# Shaping a minibinder to the sheet face of an HMA domain

The chemical problem at this site is that greasy and charged groups sit side by side. Valines, an isoleucine and a leucine are exposed among acidic and basic side chains, so a binder has to cover the nonpolar surface without burying charges unpaired. The target is an HMA domain-containing protein from Bacteroidota, and the sequence may be just one domain of it.

Target sequence: MVEVFKTNVQEVAISTMLIQKLLDRFKADKISFDLEDCDKVLRVEGDNFSPDEIIESVNSFGYNCEILAY

The starting design is a helical minibinder of 94 residues: QQQQQQQQIQQLRQLLSSGRLLSKEEMREIARQIYTIKEQQREEQERREGPNAKFRISPSLARLLRTFRLVQKINRKNPGRPPSEEEMREIRRQ

Structure prediction before any mutation:
């Protein structure tokens, strides 16, 4: 299962921290940020997460996150 | 592998250029596939050139992404209706 999100994360250090926090909470196979993309896309691949839980987690660290295609 | 990826890119472009109203779920699936292809190209380049080289997506993927963004913009501007003929000409021009 793959989901992609628009975020407002702009800095590599923040993206690295968020990847670690999300990997700690979710049993995802791959998590990446594309900070050169205009939407700062977060891509999550794995079997054990929901889009709403990802959004809630990113929001809890103070960042915007929404499903990309909306 | 590259041949399969190019076929997938062409199929996604055909869908975006179809002229019918694409649902939010259809656009979401297209986005998943675009960013999976982008990740595959990034991983391939990192294997070939190392992590420090500037990542550059293929021209066909760049064209697909521009098409996707234009369709998103059109859908947000006029929700619930398919692209107009003029909008379709712009989509297909990408």
């Amino acid at each position: 299962m793959v989901e992609v999100f628009k975020t407002n994360v702009q800095e590599v250090a923040i993206s690295t921290m968020l990847i670690q926090k999300l990997l700690d909470r979710f049993k995802a196979d791959k998590i990446s940020f594309d900070l050169e993309d205009c939407d700062k896309v977060l891509r999550v691949e794995g079997d054990n997460f929901s889009p709403d839980e990802i959004i809630e987690s990113v929001n809890s660290f103070g960042y915007n996150c929404e499903i990309l295609a909306y | 592998q590259q041949q399969q990826q190019q076929q997938q890119i062409q199929q996604l472009r055909q869908l975006l250029s179809s002229g019918r109203l694409l649902s939010k779920e259809e656009m979401r699936e297209i986005a998943r596939q675009i960013y999976t292809i982008k990740e595959q190209q990034r991983e391939e380049q990192e294997r070939r050139e190392g992590p420090n080289a500037k990542f550059r997506i293929s021209p066909s993927l760049a064209r697909l992404l521009r098409t996707f963004r234009l369709v998103q913009k059109i859908n947000r501007k006029n929700p619930g209706r398919p692209p107009s003929e003029e909008e379709m000409r712009e989509i297909r021009r990408q």

All structures and outcomes here are computed, and nothing is measured in a lab. Each mutant is compared with the reference, meaning the best design so far. Target residues are labeled as such, and all others belong to the binder.

## Helix 1 and the face of helix 2

Q6E puts an acid on helix 1, where the glutamine has no steady contact with the target. The computed effect is neutral. The glutamate finds no partner either, probably because it is too far from the interface.

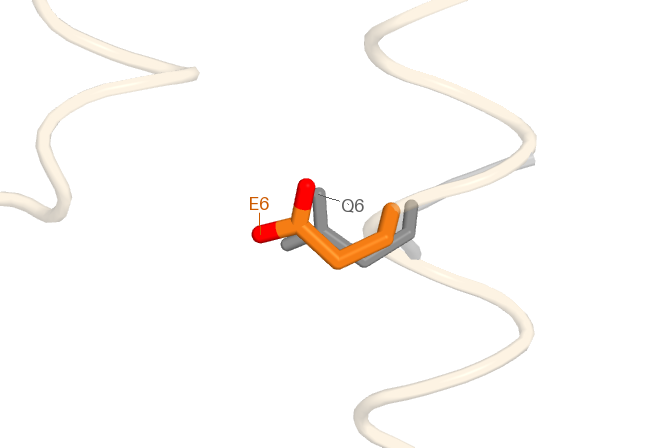
The Q6E swap, with the old side chain in gray and the new one in orange; target residues, blue in these close-ups, are too distant to appear. Each close-up shows one of several predicted models, with close polar atoms joined by dashes; some don't hold up in repeat predictions, and the text doesn't count them.

R32Y replaces a helix 2 arginine that packs against target V2, hydrogen bonds to its backbone and forms a salt bridge with target E3. The result is a large predicted loss. Tyrosine still touches target V2 but makes neither polar interaction, and new contacts from R28 and E39 fail to compensate. Packing alone seems insufficient at this strand.

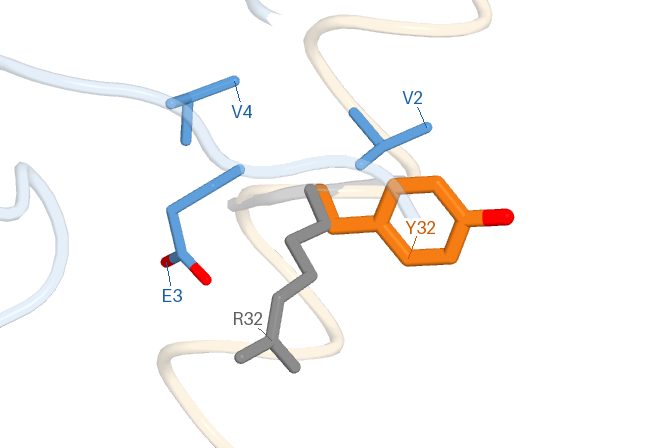
R32Y beside target V2, E3 and V4.

K24D reverses the charge of a helix 2 residue lying against target Y70. No real change is predicted. Aspartate keeps the contact, and R28 now reaches the same tyrosine. This spot appears indifferent to the sign of the charge.

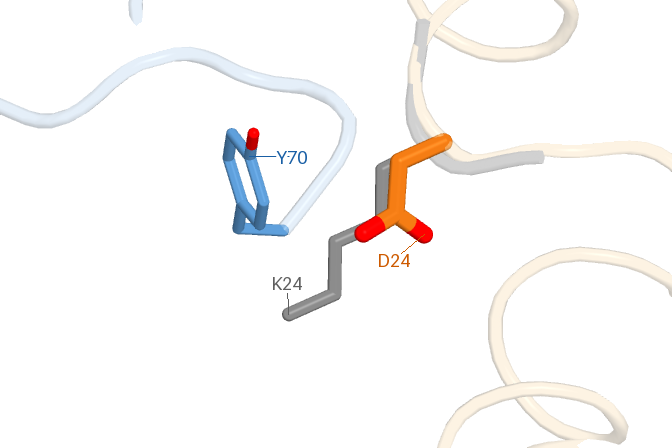
K24D next to target Y70.

Y35N shrinks a helix 2 tyrosine that rests on target V4, D37, V41 and L68 and hydrogen bonds to that aspartate. The swap is computed to be strongly unfavorable. The mutant has no reliably placed complex, so its contacts cannot be read. Asparagine is presumably too short and polar to cover the hydrophobic patch.

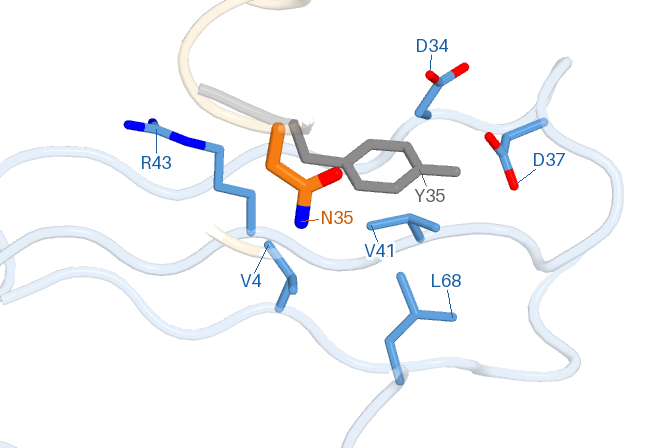
Y35N overlaid on the reference pose, with target V4, D34, D37, V41, R43 and L68.

R32D puts an acid in place of the arginine that grips target V2 and E3. A large loss is predicted, and the binder's position on the target becomes uncertain. Aspartate would face target E3 with a like charge and could not donate the backbone hydrogen bond. Together with the tyrosine mutant, this suggests a need for a long, positive donor.

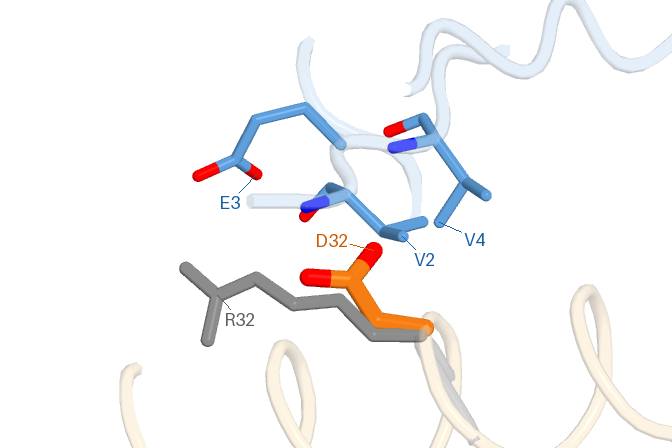
R32D overlaid on the reference pose, near target V2, E3 and V4.

## The target's tail and charged flanks

Q72L removes a helix 3 amide that hydrogen bonds to the backbone of target L68. The prediction is essentially unchanged. Leucine packs on target A69, R76 takes over the backbone bond, and R28 adds packing on target E3 and Y70. These contacts may offset the missing amide.

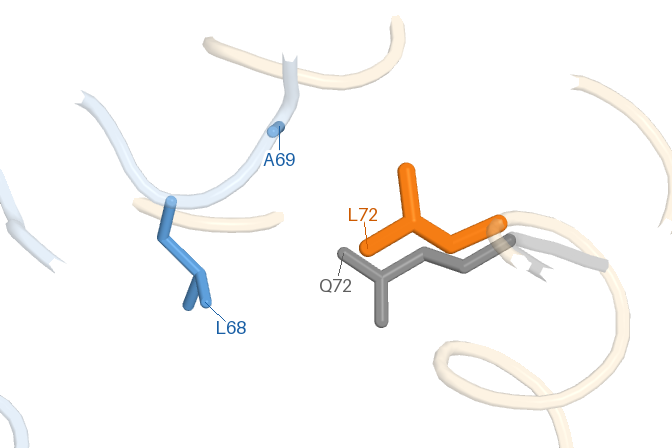
Q72L with target L68 and A69.

E39S shortens a helix 2 glutamate that leans on target R43. This is computed to be neutral. Serine still touches the arginine, and F68 picks up a contact with target A69. The negative charge at binder position 39 looks dispensable.

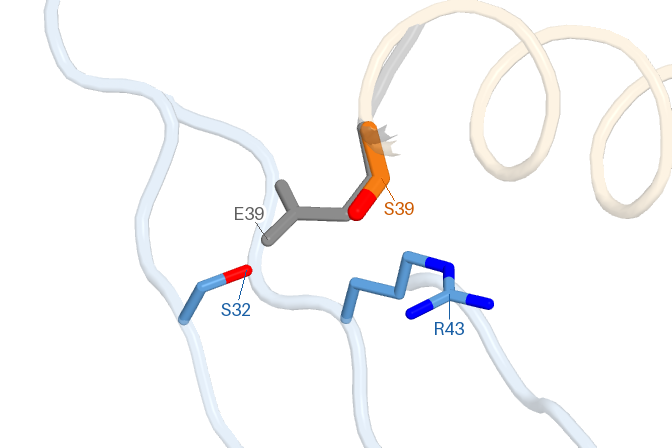
E39S near target S32 and R43.

Q72W places a bulky ring where glutamine bonds to the backbone of target L68. It is computed to be unfavorable. Tryptophan spreads over target L68, A69 and Y70, but R76 loses its hydrogen bond to the backbone of that tyrosine. Since leucine is tolerated, the likely trouble is bulk crowding the tail, despite the wider contact.

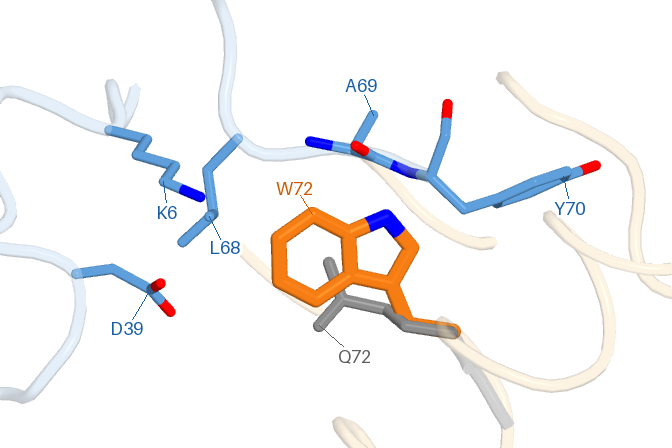
Q72W among target K6, D39, L68, A69 and Y70.

R69K changes a helix 3 arginine that forms salt bridges with target D37 and D39 and packs on target C38. The swap brings a predicted gain, and this mutant becomes the reference. Lysine keeps the same partners. Elsewhere, R28 packs on target E3, while R76 bonds to the backbone of target L68 and comes near the like charge of target K6. The contacts do not clearly explain the gain, though the smaller charged tip may suit this acidic loop better.

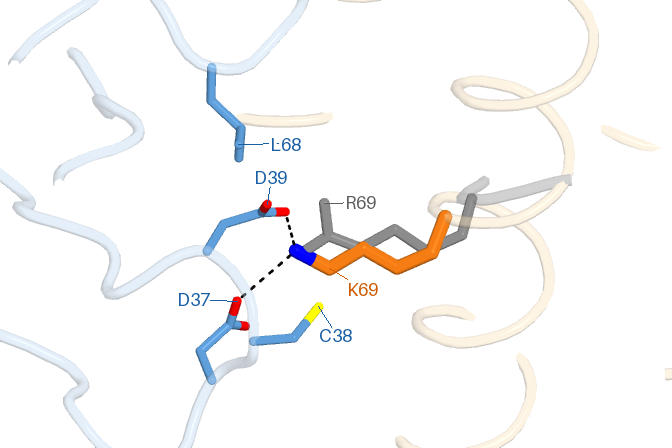
R69K against target D37, C38, D39 and L68.

Q72M, made with K69 in place, substitutes a flexible nonpolar chain for the glutamine bonded to the backbone of target L68. Neither gain nor loss is predicted. Methionine lies on target L68 and A69. As with leucine, modest packing seems a fair trade for the hydrogen bond, so the reference keeps its glutamine.

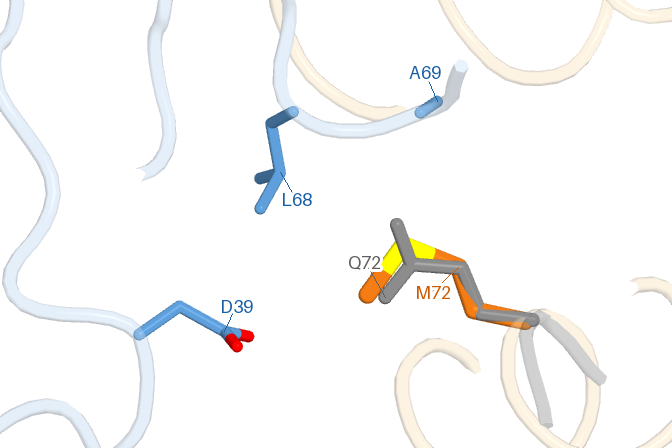
Q72M with target D39, L68 and A69.

N75L alters a helix 3 asparagine that has no lasting contact with the target. This is computed to be favorable, and L75 joins K69 in the reference. Leucine packs on target Y70, as M27 now does, and A31 meets target L68. Q72 shifts its backbone bond from target L68 to A69, while R28 and R76 lose hydrogen bonds to target Y70 and L68, respectively. A more hydrophobic seat for the tail plausibly outweighs those lost bonds.

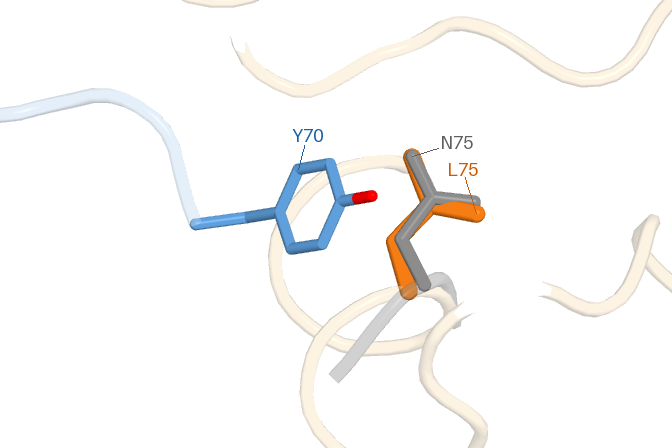
N75L beside target Y70.

K69R restores arginine, now alongside L75, where lysine bridges target D37 and D39 and touches target C38. The predicted loss is large. Arginine keeps the salt bridge to target D39, but leaves target D37, which K38 picks up, and instead packs on and hydrogen bonds to target Y70. Both K24 and L75 lose contact with that ring. Lysine is preferred in both backgrounds, and here arginine apparently also competes with leucine for the tyrosine.

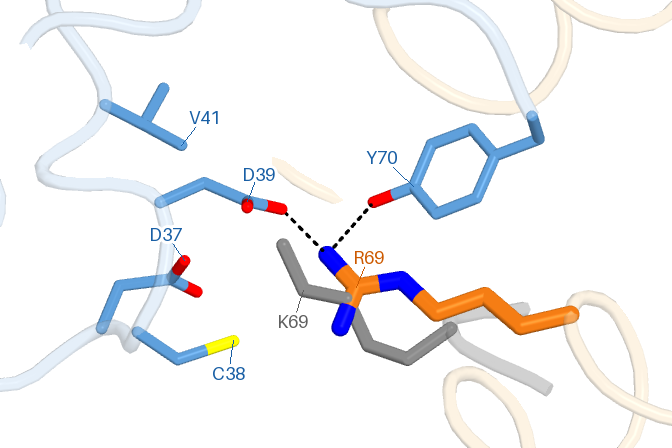
K69R with target D37, C38, D39, V41 and Y70.

## Along helix 2 and the loop before it

E39D trims the glutamate resting on target R43 by one carbon. The computed outcome is about level with the reference. Aspartate keeps the packing and forms salt bridges with target K30 and R43, while K38 packs on target D34. Exposed ion pairs may barely repay the cost of shedding water, which would also fit the neutral serine result.

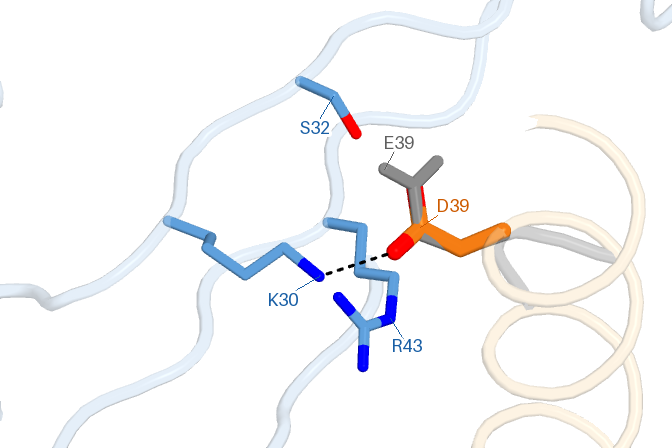
E39D near target K30, S32 and R43.

Y35M exchanges the tyrosine that covers target V4, V41 and L68, and bonds to target D37, for an unbranched nonpolar chain. A loss is predicted, though a milder one than for asparagine. Methionine holds both valines but loses target L68 and D37, and a new salt bridge from R76 to target D39 does not rescue it. Hydrophobicity seems to do part of the job, with the ring's breadth and its hydroxyl probably supplying the rest.

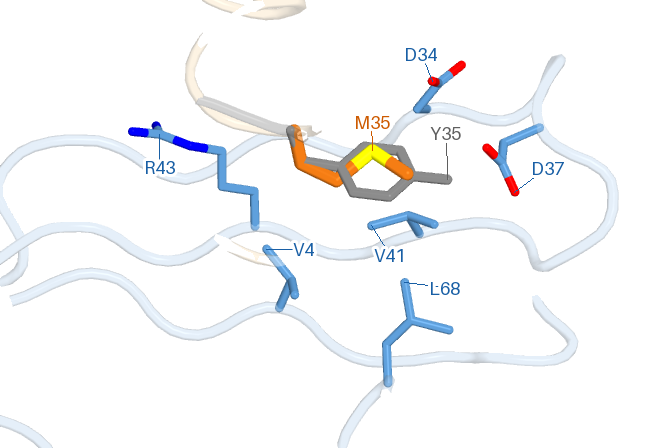
Y35M with target V4, D34, D37, V41, R43 and L68.

L22I moves the branch point of a loop residue that only grazes target Y70. The computed effect is negligible. Isoleucine is just as marginal a contact, so its shape probably matters little.

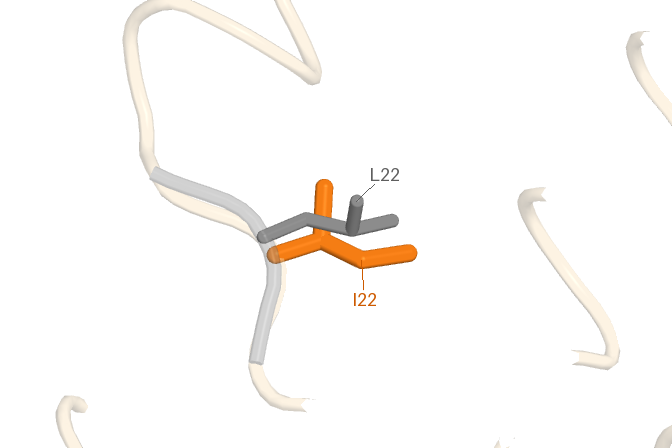
L22I, with no target residue near enough to be drawn.

E43Y replaces the helix 2 glutamate that forms a salt bridge with target K30. It is computed to be highly unfavorable. Tyrosine makes no steady contact, leaving the lysine without this partner. Unlike the ion pairs from binder position 39, this one appears important, perhaps because it secures the end of the interface, although the ring's bulk could also contribute.

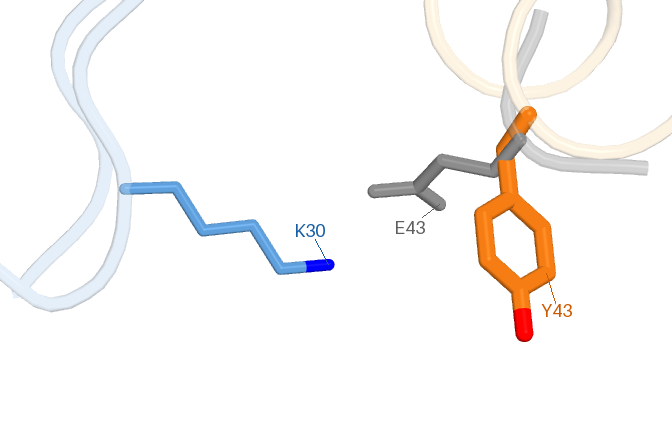
E43Y and target K30.

L22M offers a longer chain at the loop position where leucine brushes target Y70. The prediction stays about the same. Methionine also barely reaches the ring, consistent with a position too peripheral to matter.

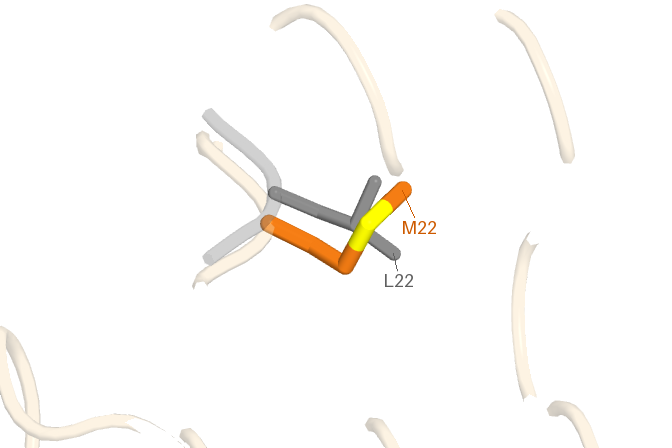
L22M, with no target residue in drawing range.

## The assembled interface

The best design carries R69K and N75L. It is a large predicted gain over the start, and its modelled interface is confident.

Final sequence: QQQQQQQQIQQLRQLLSSGRLLSKEEMREIARQIYTIKEQQREEQERREGPNAKFRISPSLARLLRTFKLVQKILRKNPGRPPSEEEMREIRRQ

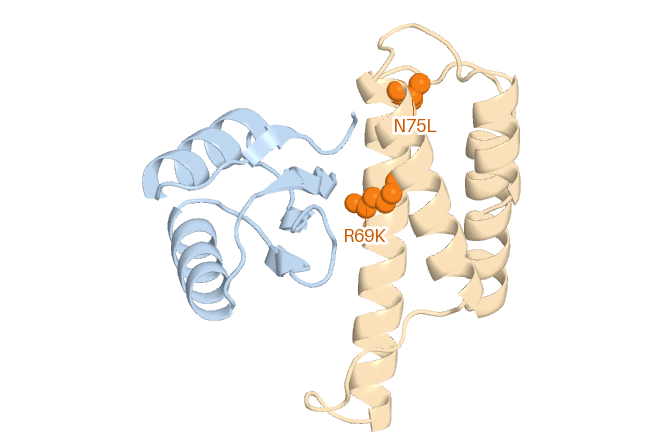
The final complex, with the target in pale blue, the binder in pale orange and the side chains that differ from the start as orange spheres.

On helix 2, the predictions favor tyrosine at position 35, covering target V4, V41 and L68 while bonding to target D37. They also favor arginine at 32 for target E3 and the backbone of target V2, and glutamate at 43 for target K30. On helix 3, they favor lysine at 69 against the target's D37 and D39, and leucine at 75 against target Y70.

Binder positions 6, 22, 24 and 39 tolerate the swaps tried, and 72 accepts medium-sized chains, polar or not. The predictions argue against smaller nonaromatic residues at 35, giving up the charges at 32 or 43, tryptophan at 72, and arginine at 69, especially alongside L75.